Residue replacements in an antibody Fv directed at a DUF4258 domain-containing protein

The target, a DUF4258 domain-containing protein or one domain of it, has the sequence: MNILFSEHAIFEINRRNIEKEEIENLVKNLQQKLAAKKNRIIIQGKYVDNSQNKEMLLRVIGEELESSFYVITTYKTSKIDKYWEGKNNESNL

The starting antibody Fv is: VH: QVQLVQSGAEVKKPGASVKVSCKASGYIDDDFDDNWVRQAPGQGLEWMGWIFPEEGSTDYAQKVQGRVTMTADTSTSTAYMDLRSLRSDDTAVYYCARGFYDDDIEAIYVWGQGTTVTVSS VL: DIVMTQTPLSLSVTPGQPASISCKSSQSLNTSNNYVLNYWYLQKPGQPPQLLIYEVFNRASGVPDRFSGSGSGTDFTLKISRVEAEDVGIYYCMQGLQPRRTFGQGTKVEIK

Structure prediction before any mutation:
Amino acid sequence: MNILFSEHAIFEINRRNIEKEEIENLVKNLQQKLAAKKNRIIIQGKYVDNSQNKEMLLRVIGEELESSFYVITTYKTSKIDKYWEGKNNESNL
Amino acid sequence: QVQLVQSGAEVKKPGASVKVSCKASGYIDDDFDDNWVRQAPGQGLEWMGWIFPEEGSTDYAQKVQGRVTMTADTSTSTAYMDLRSLRSDDTAVYYCARGFYDDDIEAIYVWGQGTTVTVSS
Amino acid sequence: DIVMTQTPLSLSVTPGQPASISCKSSQSLNTSNNYVLNYWYLQKPGQPPQLLIYEVFNRASGVPDRFSGSGSGTDFTLKISRVEAEDVGIYYCMQGLQPRRTFGQGTKVEIK
Repeated sequence: MNILFSEHAIFEINRRNIEKEEIENLVKNLQQKLAAKKNRIIIQGKYVDNSQNKEMLLRVIGEELESSFYVITTYKTSKIDKYWEGKNNESNL
Repeated sequence: QVQLVQSGAEVKKPGASVKVSCKASGYIDDDFDDNWVRQAPGQGLEWMGWIFPEEGSTDYAQKVQGRVTMTADTSTSTAYMDLRSLRSDDTAVYYCARGFYDDDIEAIYVWGQGTTVTVSS
Repeated sequence: DIVMTQTPLSLSVTPGQPASISCKSSQSLNTSNNYVLNYWYLQKPGQPPQLLIYEVFNRASGVPDRFSGSGSGTDFTLKISRVEAEDVGIYYCMQGLQPRRTFGQGTKVEIK
């Protein structure tokens, strides 16, 4: 599967100090996938952020194409519980 | 909800410096940036730069590059904009504005009250 | 930098009548067909700007449904279906495509 990046996503990756490798790893080794507005997809997963030196959630907003995932934008957050989908809504991870 | 409160008005002479503070209260989220936007009398909005307070990374508008430093103190939830070598055309209201994600939304939606800086001889 | 050009720069509107403001960007604001990074702000007299519309079409929290946005690519429109006295102020379009944000010149809306 090809992973493509919008110009906007490249700007956001650079200014937010997100490693492109982390996005690629997350898309290839899916943790959670959520539907968003207007046919957008949110791929999200936990990782250890090198610049913050702590566990964070990477959220990747994009569109699924037949052989590709098109990254529109992305951000990272320490607010894992805000977004993390728990099993049967019992807890946030 | 986040509220941004800025420091008070300043009167400066050409060649001086000014440092404007912007303190956040209420809900604090670590996936935000702080933007500085100024408005000269009777003029439109001019973006000056942004800072990610958690990491201290910045980018500045070309017009103020070399004269501006944006910093943040995350322990006090306060961002700062330091503008040096002031000129009369730096007379403006200076706003801090917080941009952040909420789910998949990207927007600047919280603005401080503004700080009037007057540069006159 | 992306240049944002608003027309008109000034509107004088009879209360209850519609108003329309145009904004043109020097390059497309589309990241995809469904993700277009145009924003509208209102600066009421004596106040800081406030967000009205994000991503072309979406009203910010608390914004009345008489405000609507439309457009794509380089051409965007803000419409007020029935102008009220509280709508007086200066309206700005903005691009969010690049981190170095840019605003239009502003459109002053007044009640006559």

Antibody residues carry the prefix H: (heavy chain) or L: (light chain), target residues carry none, and numbering runs sequentially along each chain. All structures and binding changes described here are computational predictions, not experimental observations.

The site includes a helix bearing His8, Phe11, Arg15 and Arg16, strands bearing Arg40, Ile72 and Tyr75, and a lysine-rich stretch from Lys76 to Lys82. The light chain initially covers His8, Phe11 and Ile72, while the heavy chain reaches Arg15, Arg16, Tyr75 and Lys82. Each candidate is compared with the baseline, the best design so far.

The first candidate combines H:D104R and L:T31K. H:Asp104, in CDR-H3, forms a salt bridge with Arg40, while L:Thr31, in CDR-L1, rests against His8 and makes a backbone hydrogen bond to Tyr70. The pair is predicted to be severely damaging, and no reliable binding geometry emerges. Adding positive charge against a basic surface is a plausible cause, though neither replacement can be singled out.

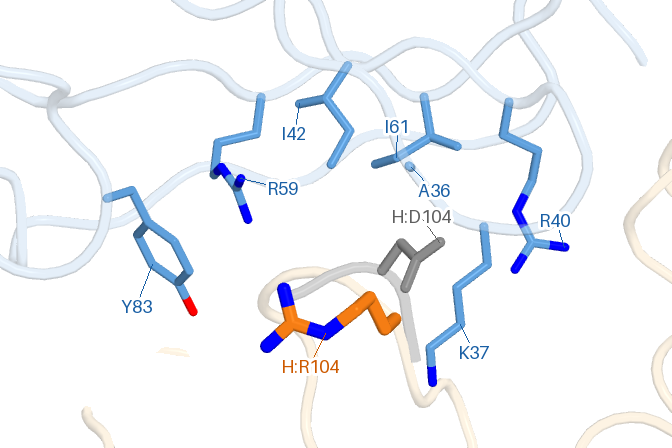
H:D104R laid onto the earlier pose, with the old side chain gray, the new one orange and target residues, including Lys37, Arg40 and Arg59, blue. Each close-up shows one of several predicted models, with close polar atoms joined by dashes; the text counts only contacts that most of the models share.

In the second candidate, H:D31Y accompanies H:D103W. H:Asp31 of CDR-H1 lies against Tyr75, and H:Asp103 of CDR-H3 pairs with Arg59 while its backbone bonds to Tyr75. The predicted effect is strongly damaging. The antibody cannot be placed with confidence, perhaps because bulky aromatics fit poorly where small acids complemented the target's charge.

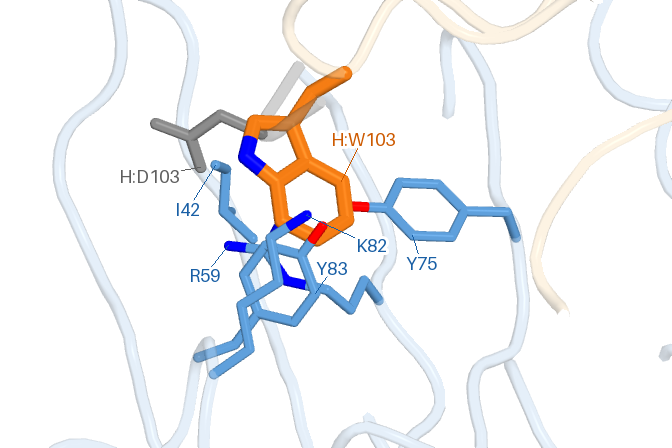
H:D103W superimposed on the earlier pose, near Arg59, Tyr75 and Tyr83.

H:D33K and L:R101I both alter the surroundings of Arg15, which forms a salt bridge with H:Asp33 of CDR-H1 and sits near the like charge of L:Arg101 in CDR-L3. Together they are predicted to be highly damaging. There is no dependable complex to inspect, but a lysine facing Arg15 would be expected to turn attraction into repulsion.

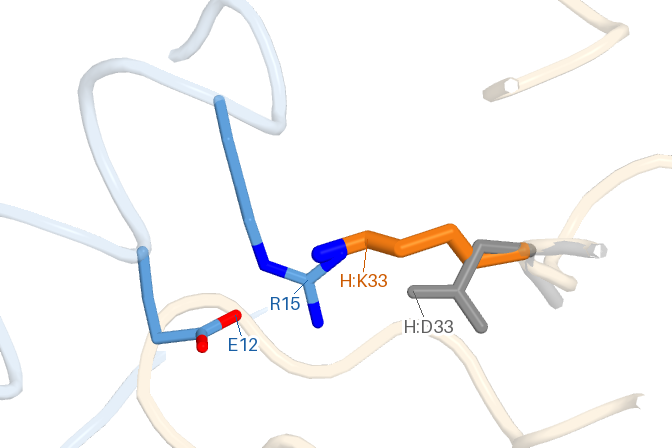
H:D33K on the earlier pose, with Glu12 and Arg15.

Next come H:E55D and H:Y101P. H:Glu55, in CDR-H2, bridges to Lys76 and hydrogen-bonds to Ser51 and Gln52, close to the acidic Asp49. H:Tyr101, in CDR-H3, leans on Arg16 and Tyr75. This candidate is predicted to be severely damaging. It yields no trustworthy pose, so contacts cannot show whether the shorter acid, the proline or their combination is responsible.

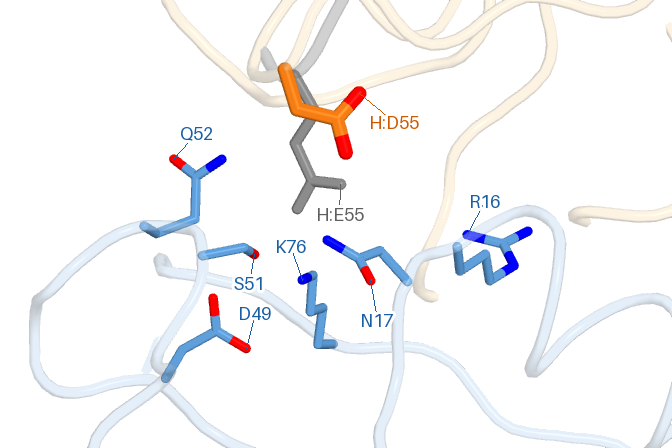
H:E55D on the earlier pose, among Asp49, Ser51, Gln52 and Lys76.

H:Y101L replaces the same tyrosine, alongside L:N58D in CDR-L2, where the asparagine only grazes Lys38. The combination is predicted to be advantageous and becomes the baseline. H:Leu101 keeps the packing against Arg16 and Tyr75 and adds a backbone hydrogen bond to Tyr75. Both L:Asp58 and L:Glu55 now form salt bridges with Lys38, although L:Thr31 loses its bond to Tyr70. Better charge pairing and a well-seated leucine may each contribute.

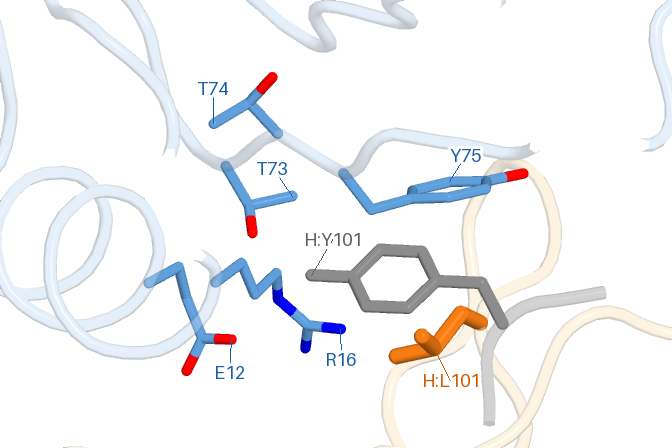
H:Y101L beside Arg16 and Tyr75.

On this background, H:D29F and H:D30T change neighbouring CDR-H1 aspartates that engage Lys82, the former by a backbone hydrogen bond and the latter by a salt bridge. The result is predicted to be strongly damaging. H:Phe29 finds no stable partner and H:Thr30 merely brushes Lys79, suggesting that useful polar attraction is surrendered without packing in return.

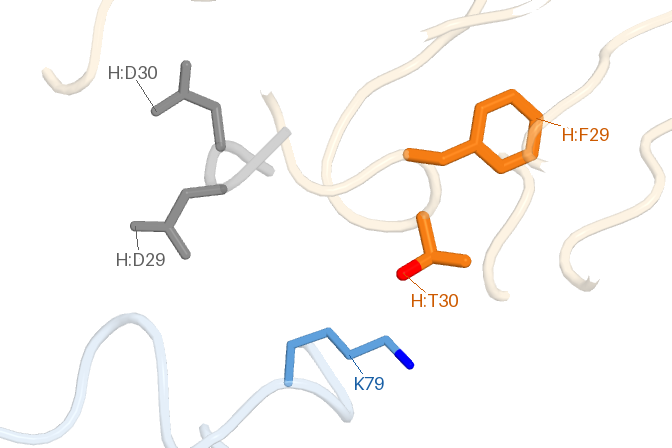
H:D29F and H:D30T near Lys79, with the old binder laid onto the new pose.

L:T31V exchanges a hydroxyl for a methyl group in the residue lying against His8. This single replacement is predicted to be advantageous and is carried forward. L:Val31 touches Ile72 as well as His8, and the backbone bond to Tyr70 returns; elsewhere, H:Glu54 gains a salt bridge with Lys54. A nonpolar side chain of much the same shape probably suits the surface of Ile72 better.

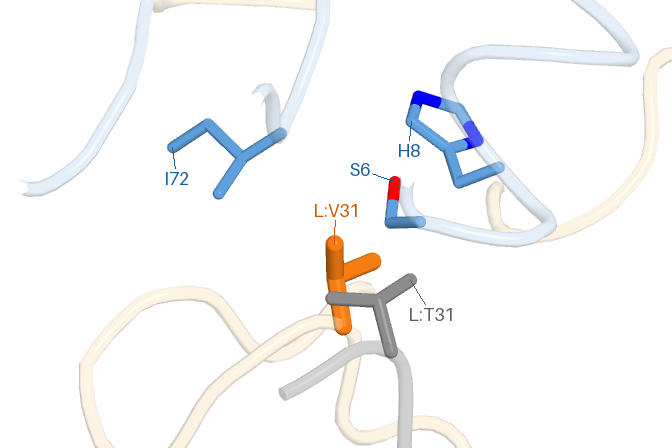
L:T31V with Ser6, His8 and Ile72.

Another candidate pairs H:E55N with L:S32T. H:Glu55 still contacts Ser51, Gln52 and Lys76 near Asp49, while L:Ser32 of CDR-L1 hydrogen-bonds to Glu63 and touches Tyr70. The pair is predicted to be tolerated, with essentially no change, and is not retained. H:Asn55 bonds to the backbone of Arg15 instead, and L:Thr32 keeps the serine's contacts while adding packing against Glu63 and Ile72. These gains, with relief of the repulsion from Asp49, may offset the lost Lys76 salt bridge.

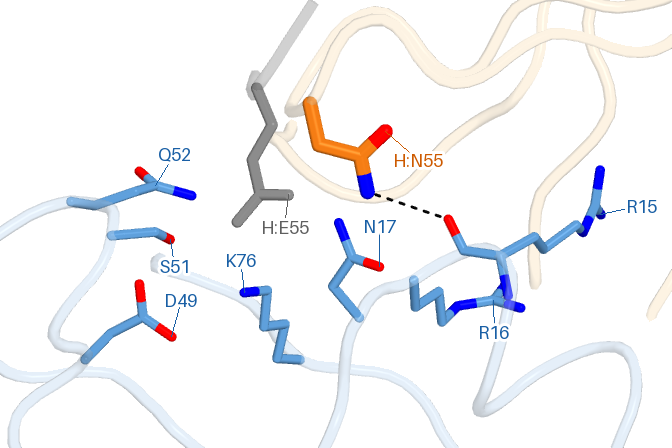
H:E55N with Arg15, Asp49, Gln52 and Lys76.

H:S57N and H:L101P alter a CDR-H2 serine that scarcely reaches Arg15 and the CDR-H3 leucine resting on Arg16. They are predicted to be advantageous, and both enter the baseline. H:Asn57 hydrogen-bonds to the Arg15 backbone, and H:Pro101 sits against Tyr83. CDR-H1 contacts also rearrange, bringing H:Tyr27 onto Lys79 and Lys82. Either the asparagine's longer reach or the proline's packing could help. Proline is evidently acceptable here, so the earlier result with H:Y101P probably reflects its companion replacement or its background.

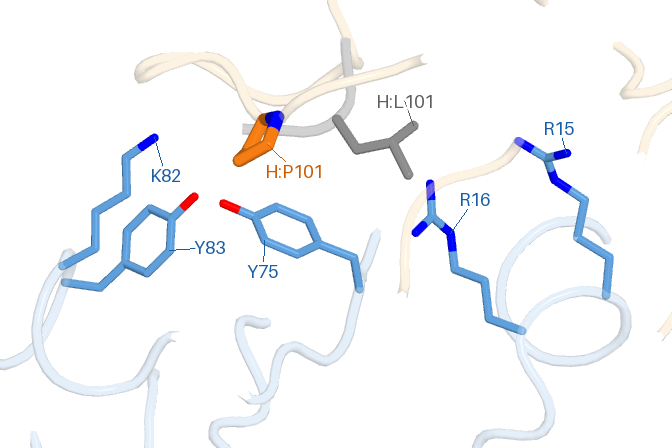
H:L101P with Arg16, Tyr75 and Tyr83.

H:Y27K then replaces the ring lying against Lys79 and Lys82. The change is predicted to be damaging. The new lysine makes no lasting contact, and the pose shifts. An aromatic ring can presumably lie along the target lysines' hydrocarbon stems, whereas another lysine would be repelled.

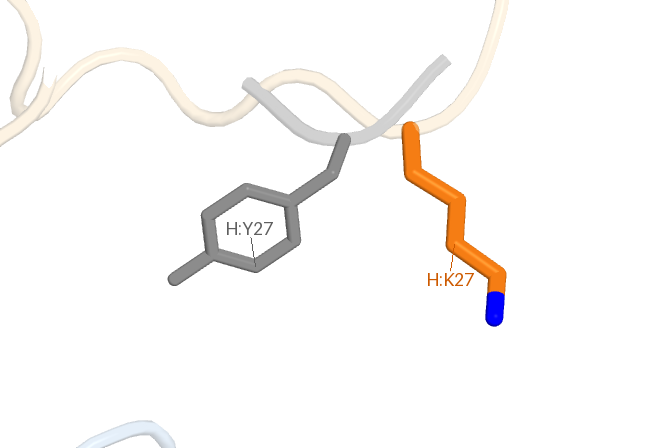
H:Y27K, with the old binder laid onto the new pose and no target residue near enough to draw.

H:D33Q and H:D104K remove the aspartate paired with Arg15 and the one now lying against Lys37. This candidate is predicted to be damaging. H:Gln33 holds Arg15 by a hydrogen bond in place of a salt bridge, and H:Lys104 has no steady partner. As with the earlier replacements at these positions, poorer charge complementarity is a likely explanation, although neither position is tested alone.

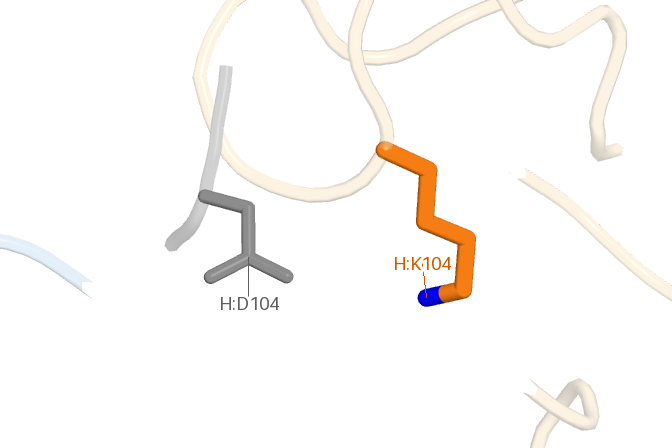
H:D104K, with the old binder on the new pose and no target residue within drawing range.

L:R101W acts alone on the CDR-L3 arginine near Arg15. It is predicted to be tolerated but neutral, so the baseline stands. The tryptophan does not settle against the target. Since removing the like charge brings no clear benefit, that repulsion seems to cost little.

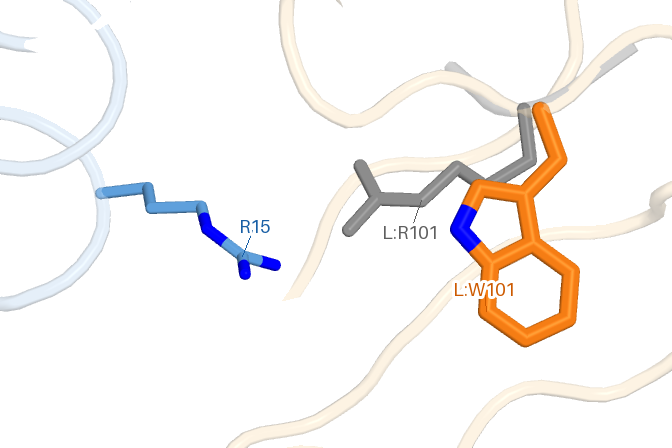
L:R101W and the target's Arg15.

H:D31L replaces an aspartate that now touches Thr77 and hydrogen-bonds to Gln52 and the Ser78 backbone. Leucine is predicted to be damaging here. It nestles against Tyr75, Thr77 and Tyr83, but its side chain cannot form hydrogen bonds. The added nonpolar contact apparently fails to repay the lost polar ones, which also fits the candidate containing H:D31Y.

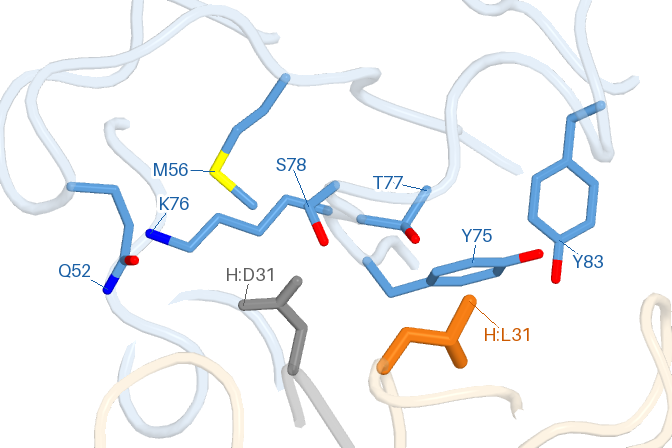
H:D31L among Gln52, Tyr75, Thr77, Ser78 and Tyr83.

In the same loop, H:I28E and H:D29Q change an isoleucine that skims Lys79 and an aspartate that lies against Lys79 and bonds to Thr77. The predicted effect is damaging. Neither new residue holds a contact, and H:Tyr27 loses its packing on the lysines. Net charge is unchanged, which suggests that the placement of side chains matters as well as the loop's acidity.

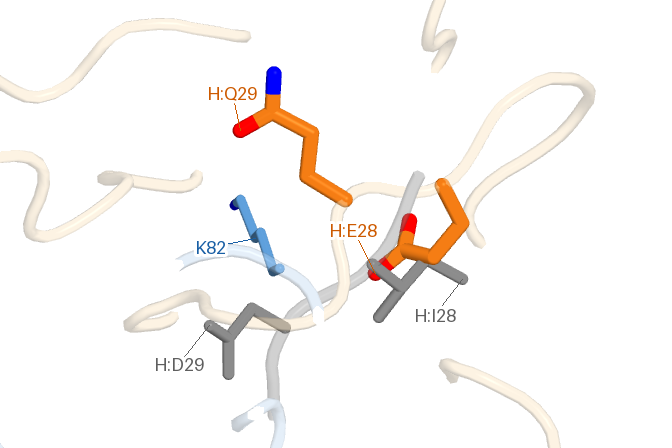
H:I28E and H:D29Q near Lys82, with the old binder on the new pose.

H:F32W enlarges a CDR-H1 ring that rests on Tyr75, while H:I105L reshapes a CDR-H3 residue in faint contact with Arg40 and Tyr75. Together they are predicted to be damaging. Neither engages the target steadily, and H:Asp31 loses its bonds to Gln52 and Ser78. Shape may be the constraint, since both replacements preserve chemical class.

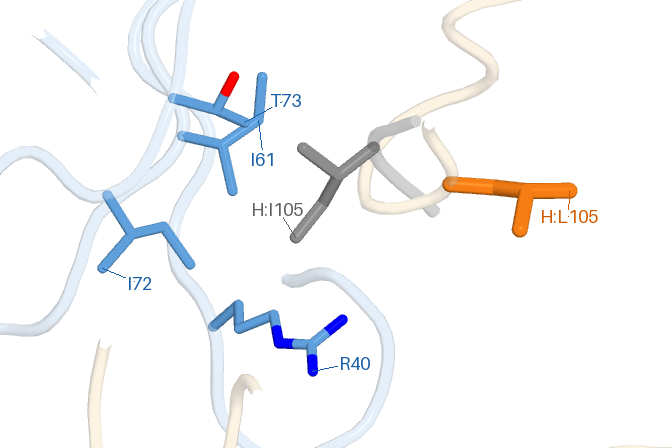
H:I105L with Arg40, Ile61, Ile72 and Thr73.

The best design overall carries H:S57N, H:Y101P (by way of leucine), L:T31V and L:N58D. It is predicted to bind far better than the start, with a confidently modelled interface.

Its sequence is: VH: QVQLVQSGAEVKKPGASVKVSCKASGYIDDDFDDNWVRQAPGQGLEWMGWIFPEEGNTDYAQKVQGRVTMTADTSTSTAYMDLRSLRSDDTAVYYCARGFPDDDIEAIYVWGQGTTVTVSS VL: DIVMTQTPLSLSVTPGQPASISCKSSQSLNVSNNYVLNYWYLQKPGQPPQLLIYEVFDRASGVPDRFSGSGSGTDFTLKISRVEAEDVGIYYCMQGLQPRRTFGQGTKVEIK

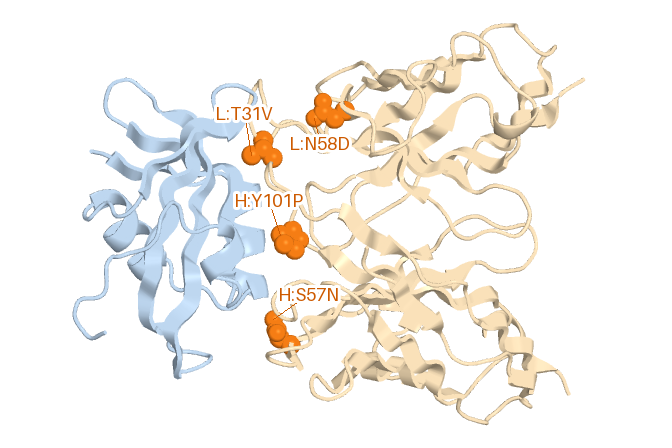
The whole final complex, with the target pale blue, the binder pale orange and side chains that differ from the start as orange spheres.

The predictions favor a binder that meets this basic surface with well-placed acids: H:Asp33 at Arg15, L:Glu55 at Lys38 and Arg40, and L:Asp58 at Lys38. Short polar side chains supply hydrogen bonds, with H:Asp29 at Thr77, H:Asp31 at Gln52 and Ser78, and H:Asn57 at the Arg15 backbone. Compact nonpolar residues suit L:31, against His8 and Ile72, and H:101, against Tyr83. Aromatic rings suit H:27, along Lys79 and Lys82, and H:32, where phenylalanine meets Tyr75. The evidence is most direct for L:Val31, H:Tyr27 and H:Asp31, each isolated by a single replacement. H:Trp50, H:Phe52, H:Glu106 and L:Tyr35 also carry the modelled interface but remain untested.

There appears to be some latitude at L:32 and L:101. The predictions argue against adding positive charge opposite the target's lysines and arginines, trading the CDR-H1 aspartates for hydrophobic bulk, and assuming that a chemically similar side chain will keep a contact.